# Fitting an antibody to a charged surface on a DUF6894 protein

Charged side chains are hard to bury: they give up water and need a partner in return. This site, on a DUF6894 domain-containing protein from Bradyrhizobium, mixes acids, bases and hydrophobic residues across a helix, strands and loops, and a binder has to accommodate them all.

Target: MSRYFFHVVGGDREYRDDNGLRFDSSQDAAAHAAKIAAELAQDGDQYRGFAVVVTDEDDRELKRVFVKLTEASS

Starting antibody Fv: VH: QVQLQQPGAELVKPGASVKLSCKASGYTSTLDIDHWVKQRPGHGLEWIGEIYPSVDDTNYNEKIQKKATLTADKSSSTAFMQLSSLTSEDSAVYYCARRRHFSFDIVWGAGTTVTVSS VL: DILLTQSPAILSVSPGERVSFSCRASQSVSSYLHWYQQRTNGSPRLLIKYATKLVSGIPSRFSGSGSGTDFTLSINSVESEDIANYYCQQTEDYPYTFGSGTKLEIK

Computed backbone of the complex, before any changes:
């Protein structure tokens, strides 16, 4: 198991994960990041253009999962 | 600031089940994680498990023999713990605690005292 | 499971004295070690997160140090309101575990 960090980034904004979570593989961490991105997509337009960035303990980017929002009807 | 509301006491009979609630008030995040902790006199603090409702993830302390089932209702910002097949060993104070995804900024409820008595 | 050993079980000091609480982990927890205060009939209150980081709203007389396996919580000038039990907790690996606690008494 290794510890992976799930940062939320967009434009000039970065919300860094100081805690992290342990997973058996980077594939499991990427799946977790996808769930976070999906939850952020349901939280209105405030995360438009954001991504969940998965890093290891050395801050090496392993995966980037974009928040995909549905356009609001007008 | 987030506050966690727990019922003060539950009196239950051996063999029954109880469902404990932990309702958050104040500002919460969709990425908050709820923890549950047991405290018996003379046995210290024992981590039961955590639930991360945003990603439908739950982690349990396997040493507790799956006594507890954690659930959550995101719309009401309420976490639940069901304790089954109660015995006198389950008489304790049960705390809920909530932390942020990004940092260990954890707040605690006042705890629910569960008494298992015939 | 990672065992956290707290020593001593009881500390008895006079007001204004410096006191230190010890927590030793059975294996490295890096900096994933947190300190709590619990007063009689109260719930745990987070004092220090990640071994050394003072939580907002906690008096500056509290501090934490250490990493890996040996950790210390300190109060540089004990006040009467500090009478409580003090616990360490590790969140490096599942299951998360707590130390057995140290009771602070004021003479």
């Amino acid at each position: 198991m290794s510890r992976y960090f799930f940062h939320v980034v967009g434009g000039d904004r970065e919300y860094r994960d100081d805690n992290g979570l342990r997973f058996d593989s980077s594939q499991d961490a990427a799946a977790h990041a996808a769930k976070i991105a999906a939850e952020l997509a349901q939280d209105g337009d405030q995360y438009r253009g954001f991504a969940v960035v998965v890093t290891d303990e050395d801050d090496r980017e392993l995966k980037r999962v974009f928040v995909k929002l549905t356009e609001a009807s007008s | 600031q987030v506050q966690l509301q727990q019922p003060g006491a539950e009196l239950v009979k051996p063999g029954a089940s109880v469902k404990l609630s932990c309702k958050a008030s104040g500002y919460t995040s969709t990425l908050d994680i709820d923890h549950w902790v047991k405290q018996r006199p003379g046995h210290g603090l024992e981590w039961i498990g955590e639930i991360y409702p945003s990603v439908d993830d739950t982690n349990y302390n396997e040493k507790i023999q799956k006594k507890a089932t954690l659930t959550a209702d995101k719309s009401s910002s309420t976490a639940f713990m069901q304790l089954s097949s109660l015995t006198s060993e389950d008489s304790a104070v049960y705390y809920c605690a909530r932390r942020r995804h990004f940092s260990f900024d954890i707040v605690w409820g006042a705890g629910t005292t569960v008494t298992v008595s015939s | 499971d990672i065992l956290l050993t707290q020593s001593p079980a009881i500390l008895s000091v006079s007001p204004g004295e410096r006191v230190s609480f010890s927590c030793r982990a059975s294996q490295s927890v890096s900096s994933y070690l947190h300190w709590y205060q619990q007063r009689t009939n109260g719930s745990p209150r987070l004092l220090i997160k990640y071994a050394t980081k003072l939580v907002s709203g906690i008096p500056s007389r509290f501090s934490g140090s250490g990493s890996g396996t040996d950790f210390t919580l300190s109060i540089n000038s004990v006040e009467s309101e500090d009478i409580a039990n003090y616990y360490c907790q590790q969140t490096e690996d599942y299951p998360y575990t707590f130390g057995s606690g140290t009771k602070l008494e004021i003479k």

Numbering is sequential along each chain. Binder residues carry VH or VL, and the rest belong to the target. Each step mutates the parent, the best design so far. All structures and outcomes here come from computation, not experiment.

## CDR-H3 and the flanking loops

Problem: Is VH F104W favourable or unfavourable for binding?

Solution: Strongly favourable in the prediction, so this becomes the parent. Both rings, in CDR-H3, only graze Asn19, while VH His101 gains contact with Asp17. That explains little, though the larger ring may help shape the loop.

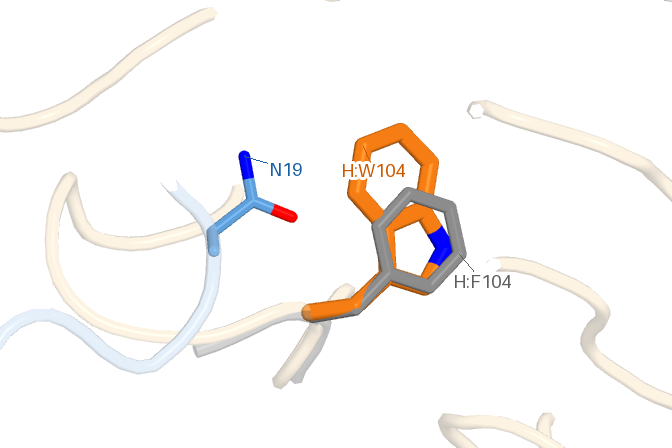
VH F104W near Asn19, with the old side chain gray, the new one orange and target residues blue. Dashes in these pictures mark polar contacts in a single prediction; the discussion ignores those that don't recur across predictions.

Problem: Tighter or looser binding after VH T30I, VH S54G and VL E92D?

Solution: Much looser, as modelled, so the parent stays. In CDR-H1, VH Ile30 adds Glu39 and Leu40 to threonine's Asp43 contact, placing a nonpolar group beside acids. VH Gly54 nearly loses Glu39, and VH Val55 leaves His32. VL Asp92 holds Arg3 but drops the Arg22 salt bridge. The blame cannot be apportioned.

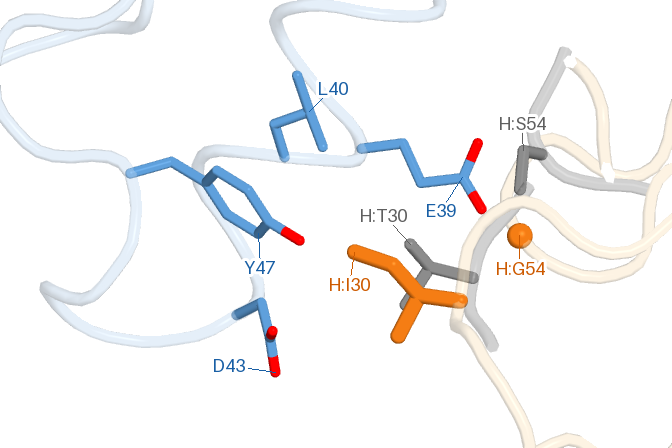
VH T30I and S54G with Glu39, Leu40 and Asp43.

Problem: If I introduce VL D93Y, does binding go down?

Solution: No, it is predicted to hold steady, and the parent stays. This CDR-L3 position trades a salt bridge to Arg22 for a ring resting against it, and VH Thr30 gains a hydrogen bond to Asp43. The charge seems dispensable.

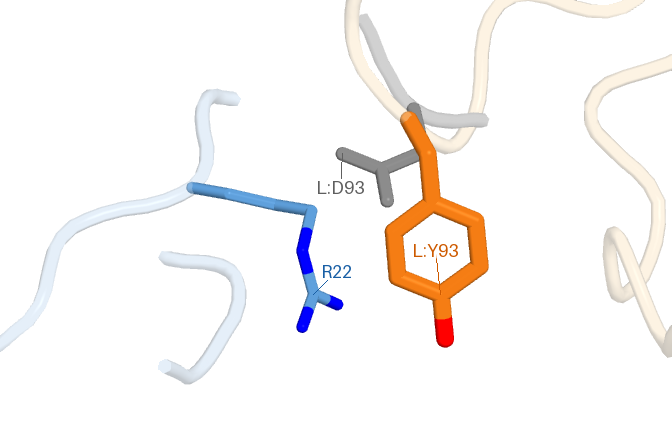
VL D93Y beside Arg22.

## The helix face and the arginine pair

Problem: Are VH V55Y, VH H101Y and VL Y50Q together favourable or unfavourable?

Solution: Strongly unfavourable in the model, so they are dropped. VH Tyr55 keeps His32 and Lys35 but loses Ile36. VH Tyr101 still bonds to the Phe6 backbone, exchanging Asp17 for Ile36. VL Gln50 shifts from Asn19 to Asp18, and VL Tyr32 also loses its Asn19 hydrogen bond. New salt bridges to Lys35 and Asp18 apparently cannot compensate.

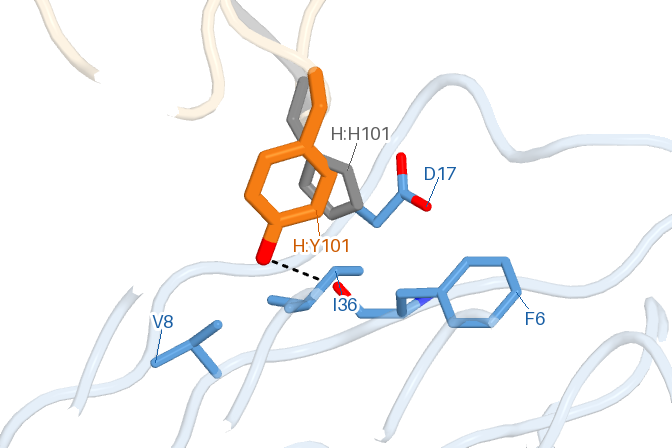
VH H101Y among Phe6, Val8, Asp17 and Ile36.

Problem: Tighter or looser after VH T30N, VH R99K and VL E92S?

Solution: Far looser by prediction, and the parent stands. No reliable complex emerges, so the new contacts are unknown. In the parent, VH Thr30 meets Asp43, VH Arg99 brushes Asn19 and Leu21, and VL Glu92 bridges Arg3 and Arg22. Losing that acid is a plausible cause.

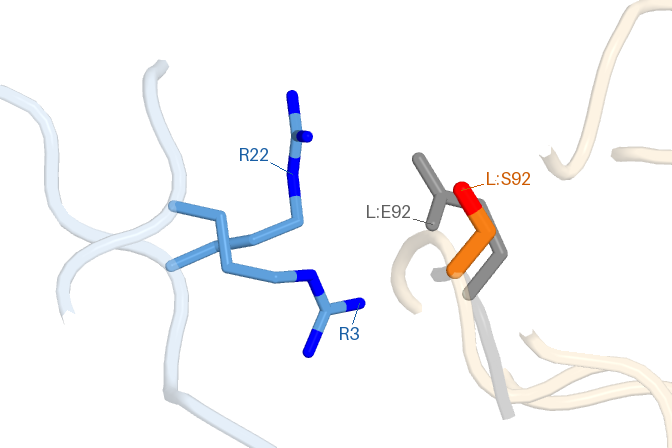
VL E92S with Arg3 and Arg22.

Problem: If I introduce VH Y52I, VH V55P and VL D93G, does binding go down?

Solution: Yes, predicted binding drops sharply, and none is kept. In CDR-H2, VH Ile52 scarcely reaches His32, where tyrosine rested, and VH Pro55 retains only Lys35 from valine's helix contacts. VL Gly93 gives up Arg22, and VH His101 loses its Phe6 hydrogen bond. The smaller side chains probably leave the helix poorly covered.

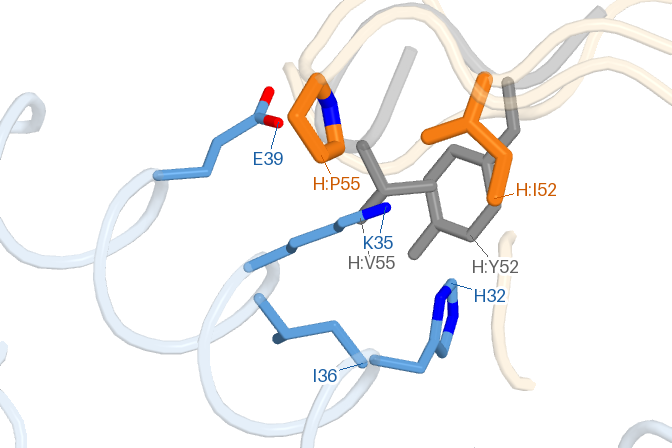
VH V55P and Y52I facing His32, Lys35, Ile36 and Glu39.

Problem: Are VH S54G, VH V55F and VL E92D favourable or unfavourable?

Solution: Favourable, the model says, and all three enter the parent. VH Phe55 spans His32, Lys35 and Glu39, giving up Ile36, while VH Gly54 withdraws from Glu39. VL Asp92 keeps both arginine salt bridges and adds a backbone hydrogen bond to Arg22, though VL Asp93 loses its bridge. VH Thr30 now hydrogen-bonds to Glu39, and VH Asp57 pairs with Lys35. S54G and E92D fared badly alongside T30I, so context evidently matters.

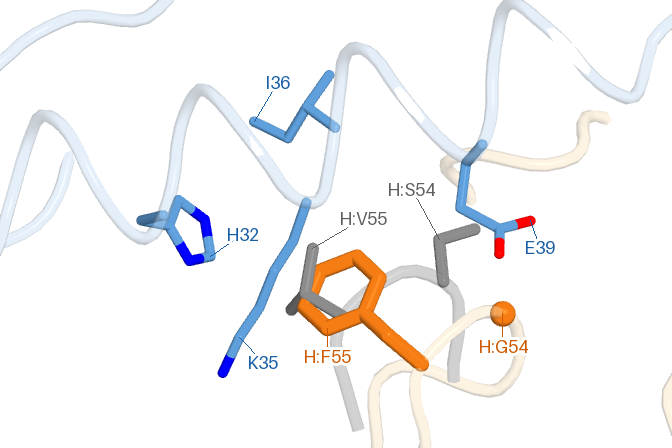
VH V55F and S54G against His32, Lys35, Ile36 and Glu39.

Problem: Tighter or looser after VH L31Y?

Solution: Much looser in the calculation, so leucine stays. VH Leu31 nestles against Ile36 and Leu40, whereas tyrosine abandons both and merely skims Tyr47. VH Thr30 also loses its Glu39 hydrogen bond. This hydrophobic patch likely suits a compact aliphatic group better than a long ring with a polar tip.

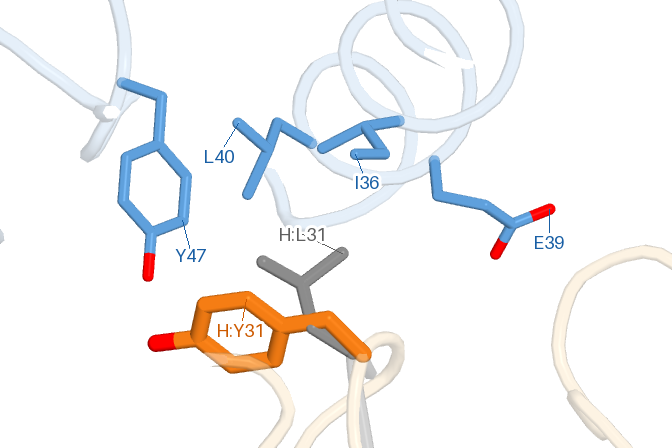
VH L31Y with Ile36, Glu39, Leu40 and Tyr47.

## Arg22 and the Asp18–Asn19 loop

Problem: If I introduce VL D93E, does binding go down?

Solution: No, computed binding stays about level, and the parent is unchanged. Aspartate lies against Arg22, the longer glutamate hardly meets it, and VH Thr30 loses its Glu39 hydrogen bond. Extra reach seems to buy nothing.

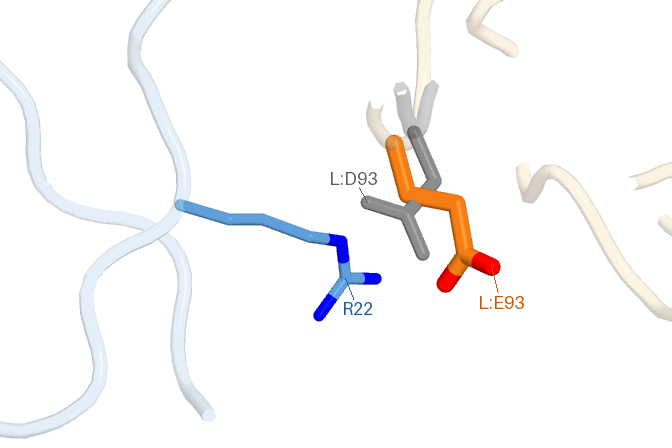
VL D93E beside Arg22.

Problem: Are VH D56G, VL V55E and VL D93Y favourable or unfavourable?

Solution: Favourable by prediction, giving a new parent. VL Tyr93 keeps aspartate's contact with Arg22 and adds a hydrogen bond. The other two positions make no lasting target contact before or after. Since D93Y alone looked neutral in an earlier parent, it cannot simply take the credit.

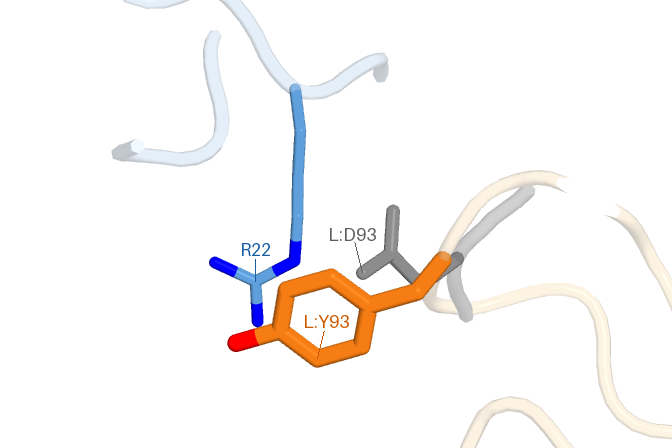
VL D93Y next to Arg22.

Problem: Tighter or looser after VH R100T, VH S103T and VL S31N?

Solution: Neither, really, in the model, so the parent stays. VH position 103 goes from brushing Asn19 to brushing Asp18, and the other two remain clear of the target. Such peripheral positions probably have little to lose.

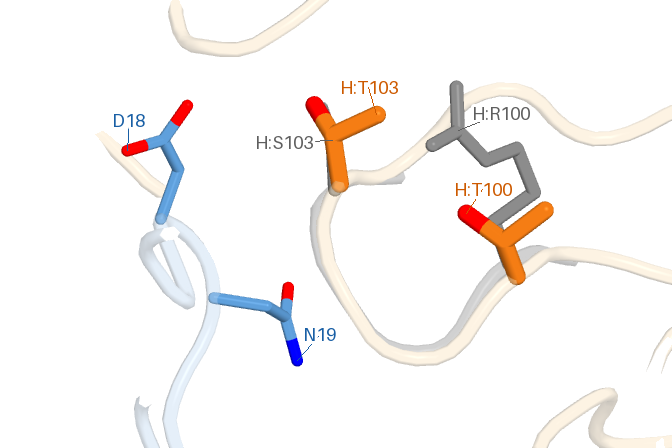
VH S103T and R100T near Asp18 and Asn19.

Problem: If I introduce VH G54E, VL Y32G and VL D92Q, does binding go down?

Solution: Yes, steeply by prediction, and they are discarded. The model finds no convincing placement, leaving only inference. Glycine removes the CDR-L1 ring that covers Arg3 and Asn19, glutamine removes the charge that pairs with both arginines, and VH Glu54 could repel Glu39.

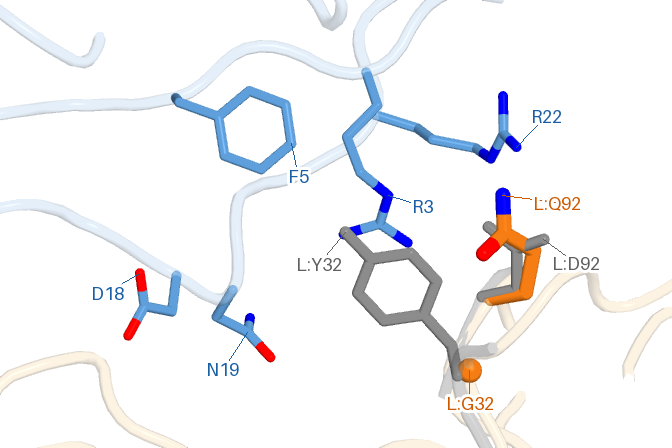
VL D92Q and Y32G laid onto the parent's pose, with Arg3, Asn19 and Arg22.

Problem: Are VH G54P, VH F102Y and VL Y50R favourable or unfavourable?

Solution: Strongly unfavourable as computed, so the parent holds. VH Pro54 gains contact with Glu39. VH Tyr102 keeps Tyr15 and the Asp18 backbone bond but swaps Val8 for Asp17, perhaps because its hydroxyl suits a nonpolar neighbour poorly. In CDR-L2, VL Arg50 leaves Asn19 for the Asp18 backbone, echoing glutamine earlier.

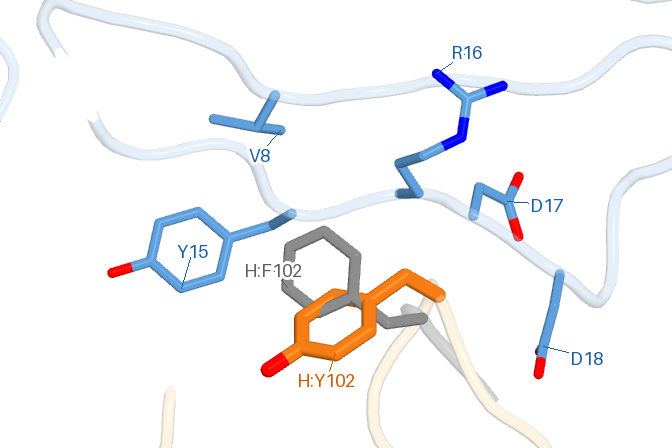
VH F102Y among Val8, Tyr15, Asp17 and Asp18.

## CDR-H1 and CDR-H2 along the helix

Problem: Tighter or looser after VH F55P?

Solution: Far looser, the model predicts, so phenylalanine stays. Proline keeps Glu39 but loses His32 and Lys35. This lone mutation suggests that covering the helix here matters, although proline may also distort the loop.

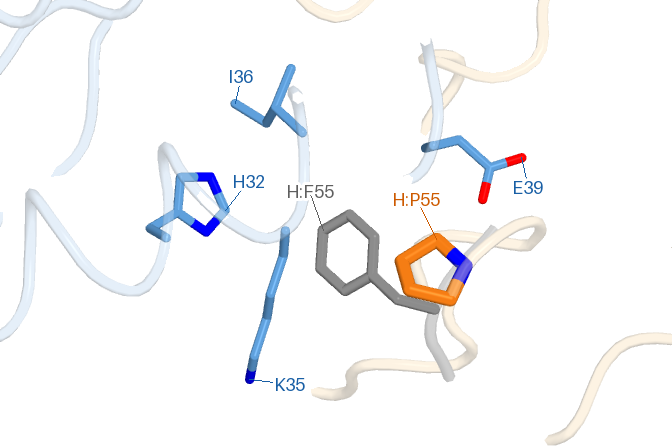
VH F55P facing His32, Lys35, Ile36 and Glu39.

Problem: If I introduce VH T30K, VH G54Y and VL Y32D, does binding go down?

Solution: Yes, a large drop is predicted, and the parent remains. No trustworthy structure shows why. Lysine replaces the threonine bonded to Glu39, tyrosine may crowd the helix where glycine takes little room, and aspartate cannot replace the ring over Arg3 and Asn19.

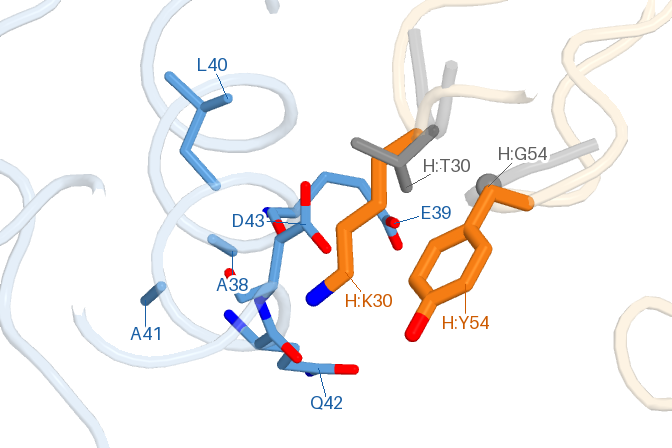
VH T30K and G54Y laid onto the parent's pose, with Glu39, Leu40 and Asp43.

Problem: Are VH Y52D, VH F55T and VH F102L favourable or unfavourable?

Solution: Strongly unfavourable in the prediction, and none is carried forward. VH Asp52 leaves His32 and sits near the like-charged Glu39. VH Thr55 keeps only a glancing touch on Glu39, and framework VH Lys74 loses its salt bridge there. VH Leu102 holds Tyr15 and Asp18 but trades Val8 for Arg16 and Asp17. Repulsion and lost packing probably both contribute.

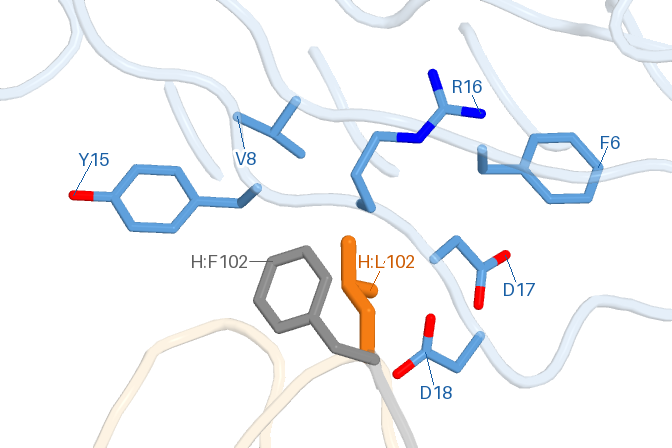
VH F102L among Val8, Tyr15, Arg16, Asp17 and Asp18.

Problem: Tighter or looser after VH L31F, VH G54D and VL Y50V?

Solution: Much looser, as modelled, so the parent stays. The complex is too uncertain to read. Phenylalanine may fit leucine's spot on Ile36 and Leu40 poorly, aspartate may repel Glu39, and valine cannot supply tyrosine's hydrogen bond to Asn19.

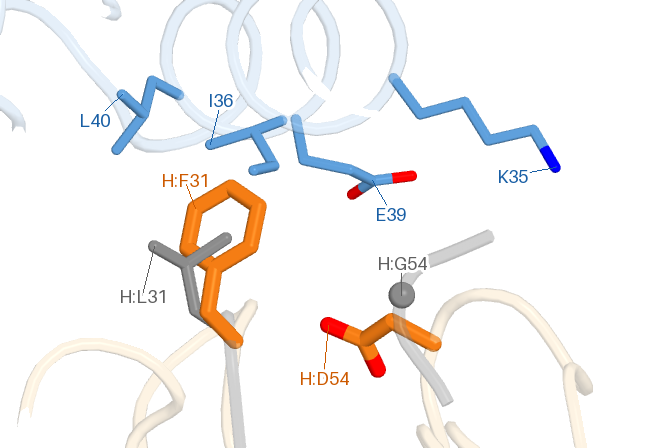
VH L31F and G54D with Lys35, Ile36, Glu39 and Leu40.

## What this target wants

The best design carries VH S54G, V55F, D56G and F104W with VL V55E, E92D and D93Y. Its interface is confidently modelled, and it is predicted to bind far better than the start.

Final design: VH: QVQLQQPGAELVKPGASVKLSCKASGYTSTLDIDHWVKQRPGHGLEWIGEIYPGFGDTNYNEKIQKKATLTADKSSSTAFMQLSSLTSEDSAVYYCARRRHFSWDIVWGAGTTVTVSS VL: DILLTQSPAILSVSPGERVSFSCRASQSVSSYLHWYQQRTNGSPRLLIKYATKLESGIPSRFSGSGSGTDFTLSINSVESEDIANYYCQQTDYYPYTFGSGTKLEIK

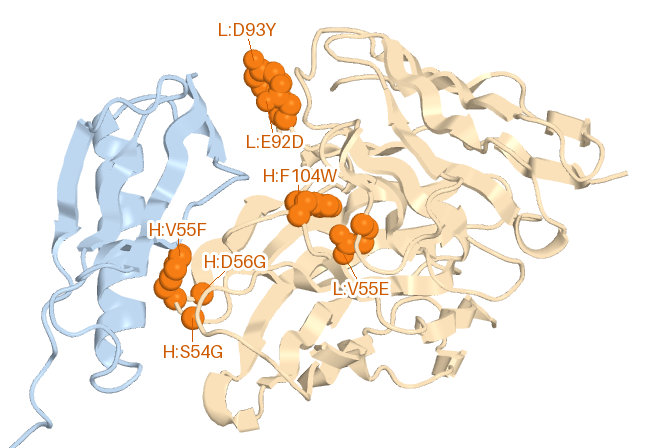
The final complex, with the target pale blue, the binder pale orange and side chains that differ from the start as orange spheres.

On the helix, the predictions favour VH Leu31 against Ile36 and Leu40, with the rings of VH Tyr52 and Phe55 over His32. Around them, VH Asp57 pairs with Lys35, while VH Thr30 and Lys74 meet Glu39.

In CDR-H3, they favour VH Trp104, despite its slight target contact, and retain VH His101 on Phe6 and VH Phe102 on Val8 and Tyr15. The light chain offers VL Tyr32 and Tyr50 to Asn19 and an acid at VL 92 to Arg3 and Arg22. VL 93 is more tolerant, accepting an acid or tyrosine.

The clearest things to avoid are tyrosine at VH 31 and proline at VH 55, each costly alone in the predictions. Combined mutations also argue, less firmly, against acids near Glu39, a neutral VL 92, and losing the tyrosines around Asn19.